# Antibody substitutions against a bacterial A/B barrel protein

The target is a bacterial stress-response A/B barrel domain-containing protein.

Target sequence: MVKHIVFWKLKEEAHGNSAETNAKLIKEKLEALSGQIEGLVKIEVGINFLESAGNYDLALYSEVASHEALDYYQNHPLHQAVLPFIREAVASRIAVDYES

Starting antibody Fv, numbered sequentially along each chain: VH: QVQLVQSGAEVKKPGASVKVSCKASGYTFTERVMHWVRQAPGQGLEWMGYIDLENGEAKYNEKFKGKATMTSDTSASTAYMELSSLRSDDTAVYYCARRSLYHSGFAYWGQGTTVTVSS VL: DIVMTQSPSTLSASVGDRVTITCKASQSIGKFLAWYQQKPGKAPKLLISDASKLQSGVPSRFSGSGSGTEFTLTISSLQPDDFATYFCQQHYKGEATFGQGTKLEIK

Folding the sequences together gives this model.
Amino acid sequence: MVKHIVFWKLKEEAHGNSAETNAKLIKEKLEALSGQIEGLVKIEVGINFLESAGNYDLALYSEVASHEALDYYQNHPLHQAVLPFIREAVASRIAVDYES
Amino acid sequence: QVQLVQSGAEVKKPGASVKVSCKASGYTFTERVMHWVRQAPGQGLEWMGYIDLENGEAKYNEKFKGKATMTSDTSASTAYMELSSLRSDDTAVYYCARRSLYHSGFAYWGQGTTVTVSS
Amino acid sequence: DIVMTQSPSTLSASVGDRVTITCKASQSIGKFLAWYQQKPGKAPKLLISDASKLQSGVPSRFSGSGSGTEFTLTISSLQPDDFATYFCQQHYKGEATFGQGTKLEIK
């Protein structure tokens, strides 16, 4: 099992939308991948609720079956289709991938 | 805790300028943008624009372009708004405000700065 | 720009009354609507976000509903502390816009 975790900070405005709108659209678009990609076991997007120094805006929590499944997920047409929306809305990104 | 503290009331004559400050605390000082909202006496709330506290770039409501100039001092965690060529219809309370993605809308407000323009 | 229109402009009511304030958007904003309470000489206070999500510390007698272009704020049983001006605001687009306000006065 591989965990793929990403944290984003959002731009105040992108796509003509507020950051709040984009946060909810990113959550909706990514969570819609659930059950659609072989080897993608779990996908969840959380919106940060705590106003604390160092907190990011969004968290992607995903579980994939293997290293091969991670590569397949990242290159899958459905995942690739949501990336342009996310890329334009994001100010910064940090990530970790680990086995468990 | 997020806290926004604004500078005190100002009385100005027409043609002068005024600079209002908003000091932020309780979060990373460049983590978010700062919005400005005005309220003329007996009137509603009017969004003026925002300034990105990290890079100093501002976006203005078209109505206030040429009237308002937004700046920041990152080392002081302070946003500024300057109003130029003051007229009596610039008399208002000016608020700084901050969004939170979780709360949606403006969850945090300064106490307001009253600017009075009188001849 | 998205124009937000509130009704009524002024509302007179008594303690214990149920009141409803309406906000209309000039285009669909989904559920991206906030409600604020403002008392004289004070900054606005966020009451409701996402049309119906009650903020922490706000009494349960406040509720919000609606989506798309029409929204309501309801106070189920007015208390003395509720006499204030109420504003709606869209948080769908990056440029924020507010309704003109509804003043809730004691009858």

Every structure and binding effect described here comes from computation, not experiment.

## 1. VH R99P/L101F with VL F32N

VH R99 forms salt bridges with target E12 and E20, VH L101 rests against target A19, E20 and D57, and VL F32 covers target T21 and K24. How does this mutant compare with the start?

It is predicted to bind far worse. No reliable complex emerges, and the three effects cannot be separated.

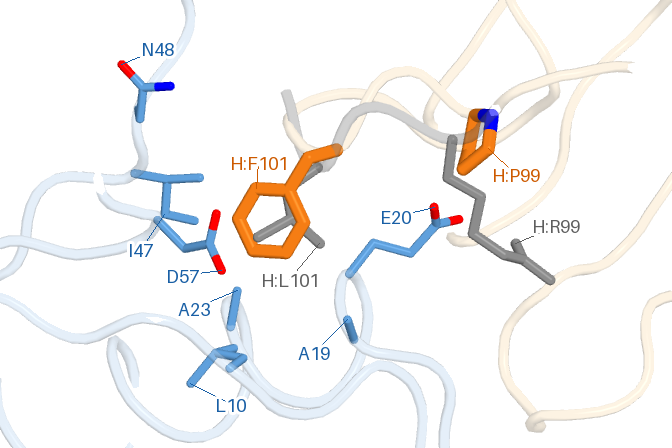
VH R99P/L101F near target A19, E20 and D57, with old side chains gray, new ones orange and target residues blue. Each close-up shows one of several predicted models, with close polar atoms joined by dashes; the text follows the consensus of the predictions, so the two can differ.

## 2. VH R98G

VH R98 pairs its charge with target E51. Is glycine a gain or a loss?

Seemingly a large loss in predicted binding. The pose becomes uncertain, perhaps because glycine both removes the salt bridge and loosens CDR-H3.

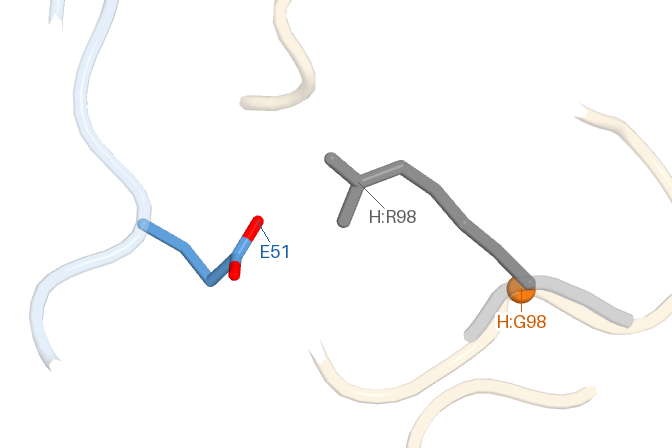
VH R98G beside target E51, overlaid on the earlier pose.

## 3. VL G94I

VL G94 shares a backbone-to-backbone hydrogen bond with target G16. Suppose it becomes isoleucine: is binding predicted to drop?

No, it is predicted to rise, making this the best design so far. VL I94 trades that bond for packing against target E12 and E13. The added surface apparently outweighs the contacts that VH H35, Y50 and K59 lose with those glutamates.

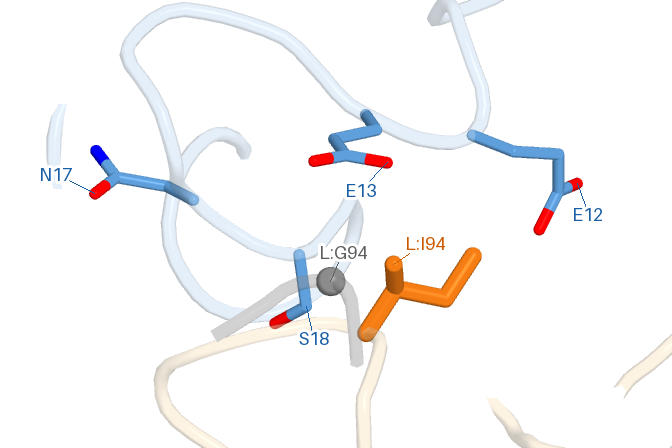
VL G94I among target E12, E13, N17 and S18.

## 4. VH Y108N with VL I94L

VH Y108 leans on target E51, and VL I94 on target E12 and E13. True or false: this pair would favor binding.

False; predicted binding weakens. VL L94 meets target E13 and S18 but leaves E12, while VH N108 and V2 no longer hold target E51. Either change in packing could be responsible.

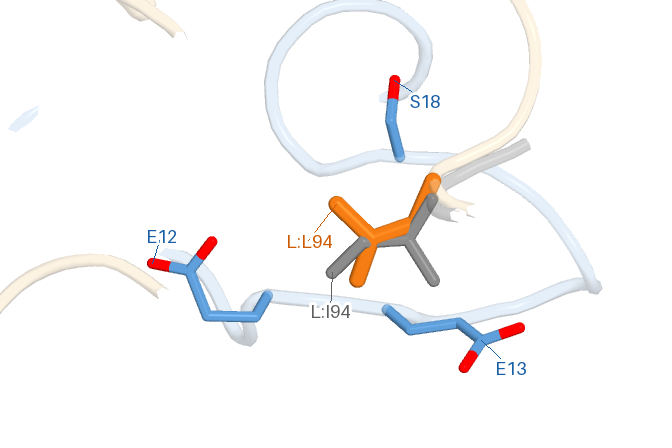
VL I94L near target E12, E13 and S18.

## 5. VH Y102R with VL H91S/K93T

VH Y102 lies against target F49. VL H91 touches target E20 and hydrogen-bonds through its backbone to S18 and T21, while VL K93 bonds to the backbone of target G16. What happens when all three change?

Predicted binding deteriorates sharply, with no dependable pose. Losing two rings may matter, but no substitution is isolated.

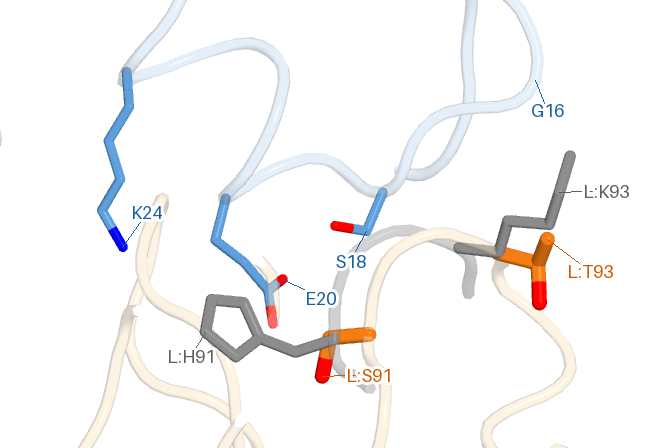
VL H91S/K93T near target G16, S18 and E20, overlaid on the earlier pose.

## 6. VL E95P

VL E95 sits near another negative charge, target E13. True or false: proline would cost some binding.

True, much of the predicted binding is lost, and the pose is unresolved. Removing a repulsion should help, so proline's rigid backbone may be distorting CDR-L3.

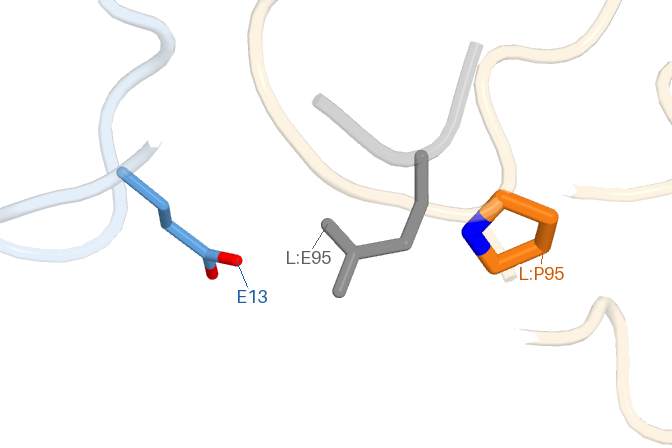
VL E95P beside target E13, overlaid on the earlier pose.

## 7. VH L53P with VL K93T

VH L53 has no lasting target contact, and VL K93 bonds to the backbone of target G16. How does this mutant compare with the best design so far?

It is predicted to bind better, and both substitutions are kept. VH P53 stays off the target, and VL T93 only grazes target G16 and S18. The benefit may be indirect: VH Y102 now reaches target I47, and VL H91 hydrogen-bonds to target E20.

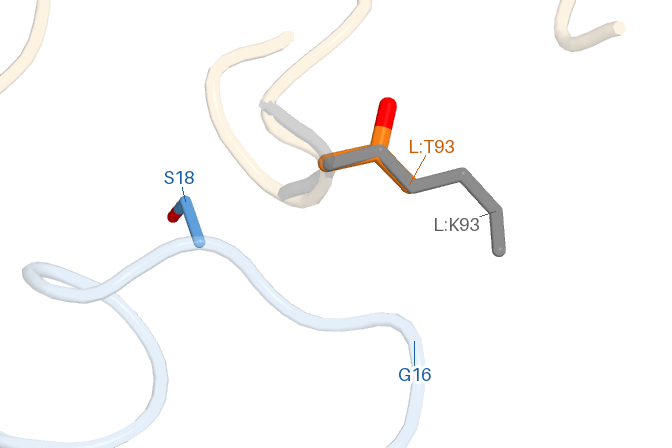
VL K93T near target G16 and S18.

## 8. VH V33T/R99N

VH V33 touches target E12, and VH R99 lies along target E20 in a salt bridge. Would you call this mutant a gain or a loss?

Apparently a heavy loss in computed binding. VH T33 keeps its contact, but VH N99 merely brushes both glutamates. Short, neutral asparagine cannot replace the salt bridge, making it the likelier cause.

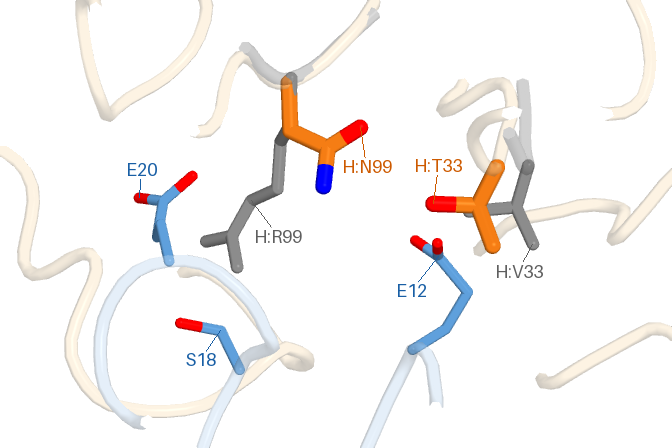
VH V33T/R99N near target E12, S18 and E20.

## 9. VH R32F

VH R32, in CDR-H1, forms salt bridges with target E12 and D57. Assume phenylalanine replaces it: is binding predicted to drop?

Yes, steeply. The antibody cannot be placed reliably, probably because an uncharged ring is a poor partner for two carboxylates.

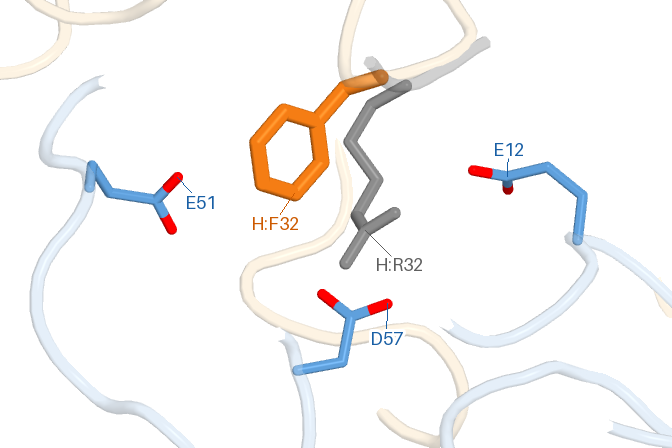
VH R32F near target E12, E51 and D57, overlaid on the earlier pose.

## 10. VH S100K/S104Q with VL H91N

VH S100 skims target E20 and E51, while VH S104 touches target E20 and hydrogen-bonds to K24. VL H91 bonds to target S18, E20 and T21. True or false: these substitutions would favor binding.

False; they are predicted to disfavor it strongly. No trustworthy pose remains to explain why, though longer side chains at the serines might crowd the target helix.

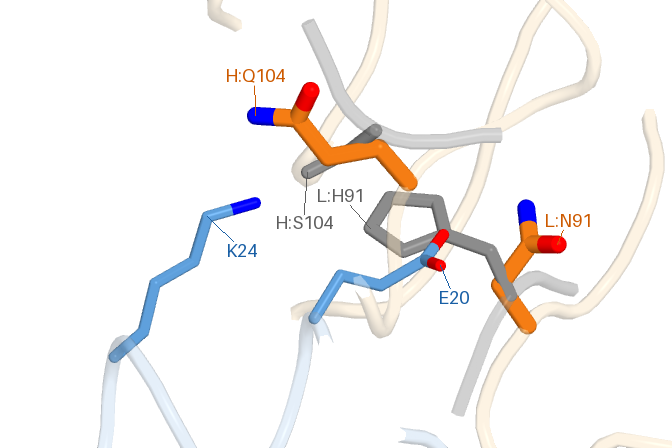
VH S104Q and VL H91N near target E20 and K24, overlaid on the earlier pose.

## 11. VH E31S/S100E with VL S52D

VH E31 forms a salt bridge with target K9, VH S100 lightly meets target E20 and E51, and VL S52 has no stable contact. What happens to binding in this mutant?

It is expected to deteriorate badly. The salt bridge disappears, VH E100 lands near target E51, and VL H91 loses target E20. VL D52 stays clear. Exchanging an attraction for a repulsion plausibly explains the fall.

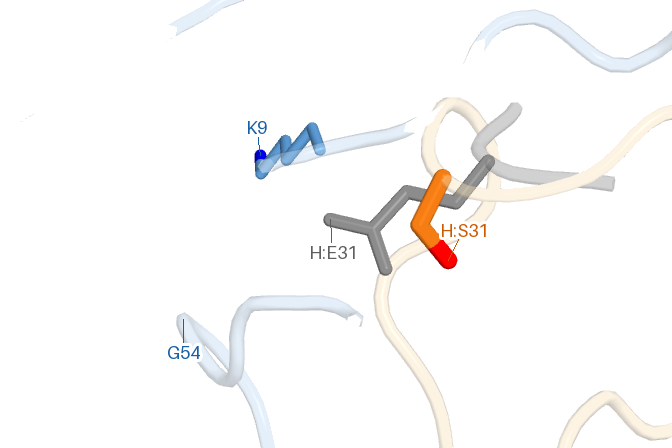
VH E31S near target K9 and G54.

## 12. VH S100Y/L101K with VL H91K

Beside the lightly engaged VH S100, VH L101 nestles among target A19, E20, A23, I47 and D57. VL H91 bonds to target S18, E20 and T21. True or false: this mutant would give up some binding.

True, and the predicted loss is large, leaving no convincing pose. Burying lysine in leucine's partly nonpolar site is one possible cause.

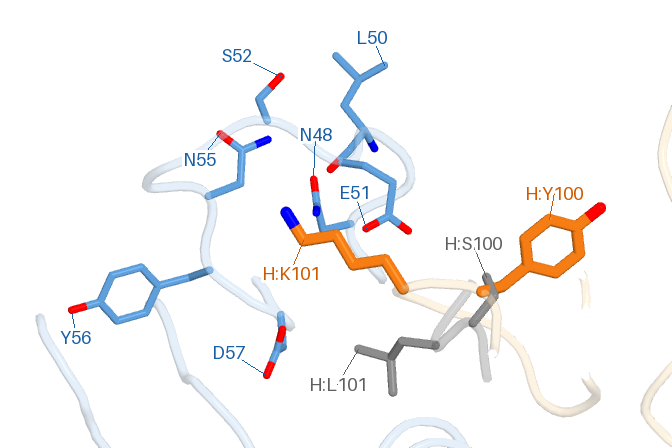
VH S100Y/L101K near target N48, E51 and D57, overlaid on the earlier pose.

## 13. VH R99L

VH R99 meets target E20 through both packing and charge. With leucine there, how does binding compare with the best design so far?

It is predicted to be far weaker. VH L99 hardly reaches target E20, and contacts shift elsewhere, with VH Y102 losing target I47. This lone substitution suggests that the position needs arginine's reach and charge.

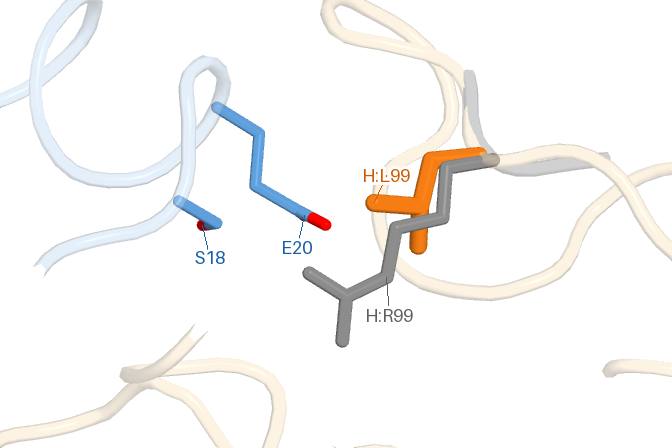
VH R99L near target S18 and E20.

## 14. VH V33Y with VL G30M/E95S

VH V33 touches target E12, VL G30 has no persistent contact, and VL E95 sits near target E13. Is this mutant a gain or a loss?

Seemingly a gain in predicted binding, and all three substitutions carry forward. VH Y33 adds a backbone hydrogen bond to target E12, VL M30 settles against target L25, and VL S95 removes the like-charge pairing. Each could help offset two lost links: VH K59 to target E13, and VL H91 to target E20.

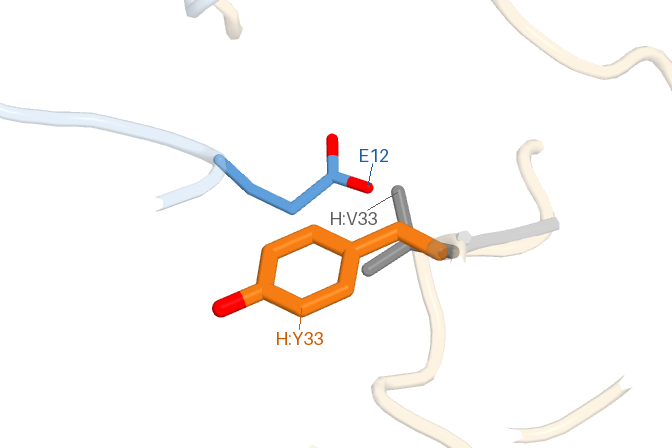
VH V33Y beside target E12.

## 15. VH Y33F/Y50K

VH Y33 packs and hydrogen-bonds with target E12, while VH Y50 only brushes target E13. Suppose both change: is binding predicted to drop?

Yes, by a wide margin. VH F33 keeps the packing without the bond, and VH K50 remains peripheral. The lost bond may contribute, but the contacts do not explain so large a drop.

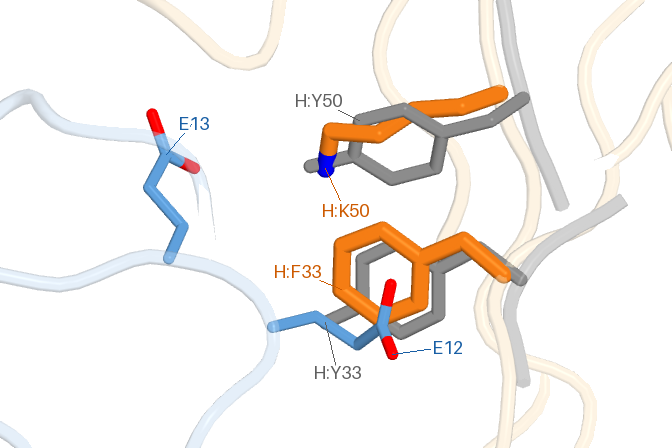
VH Y33F/Y50K near target E12 and E13.

## 16. VH Y102G with VL Y92F

VH Y102 covers target I47, N48 and F49. VL Y92 rests on target T21 and bonds through its backbone to S18 and T21. True or false: this pair would favor binding.

False; modelled binding falls greatly. VL F92 preserves those contacts, whereas VH G102 scarcely reaches its patch, so the missing VH ring is the likelier cause.

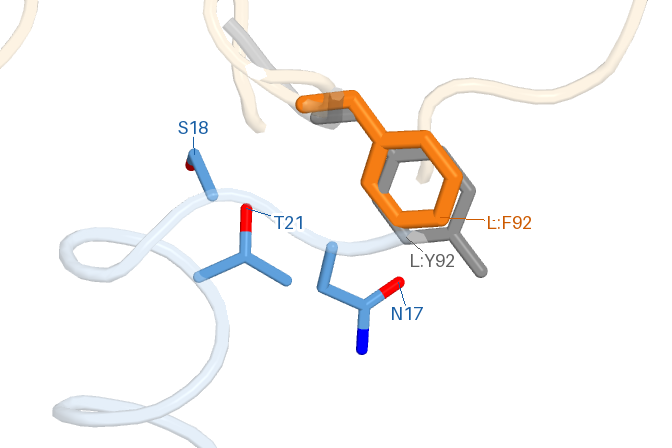
VL Y92F near target N17, S18 and T21.

## 17. VH Y33E/S104Y/G105R

VH Y33 holds target E12, VH S104 meets target E20 and K24, and the backbone of VH G105 bonds to target E20. What happens when all three are replaced?

Predicted binding deteriorates severely, and no clear pose is found. Glutamate may repel target E12, and the two bulky side chains may not fit against the helix.

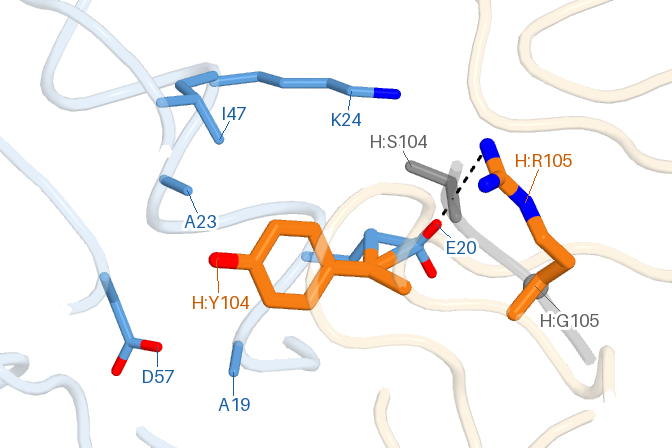
VH S104Y/G105R near target E20, A23 and K24, overlaid on the earlier pose.

## What this target wants

Mutant 14 is the best overall, with far better predicted binding than the start and a confidently modelled interface. It carries VH V33Y/L53P and VL G30M/K93T/G94I/E95S.

Its sequence: VH: QVQLVQSGAEVKKPGASVKVSCKASGYTFTERYMHWVRQAPGQGLEWMGYIDPENGEAKYNEKFKGKATMTSDTSASTAYMELSSLRSDDTAVYYCARRSLYHSGFAYWGQGTTVTVSS VL: DIVMTQSPSTLSASVGDRVTITCKASQSIMKFLAWYQQKPGKAPKLLISDASKLQSGVPSRFSGSGSGTEFTLTISSLQPDDFATYFCQQHYTISATFGQGTKLEIK

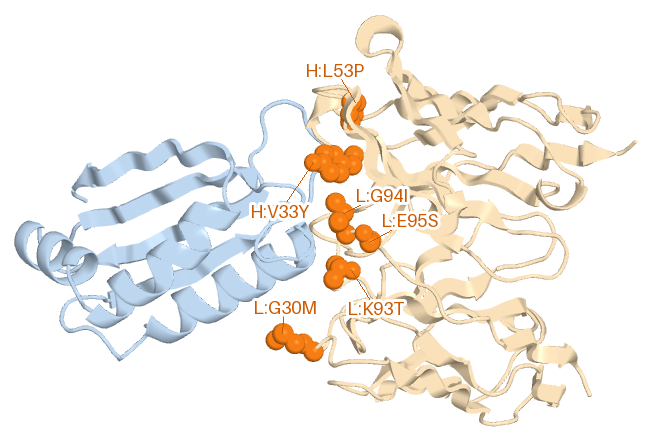
The whole complex, with the target pale blue, the binder pale orange and side chains that differ from the start as orange spheres.

The predictions favor matching this largely acidic site with arginines: VH R32 for target E12 and D57, VH R98 for target E51, and VH R99 for target E20. Replacing any one alone is costly. Acidic VH E31 and VL D50 complement target K9 and K24.

Around those charges, the favored designs place nonpolar or aromatic side chains at VH L101 and Y102 and at VL F32 and I94. VH Y33 and VL M30 may add to this, though only VL I94 has its benefit isolated. Small VH S104 and G105 fit against the target helix, while the backbones of VL H91 and Y92 hold target S18 and T21.

The predictions argue against proline at VL 95 and, less directly, against acids beside target glutamates, charge at VH 101, losing the ring at VH 102, and bulk at VH 100, 104 or 105.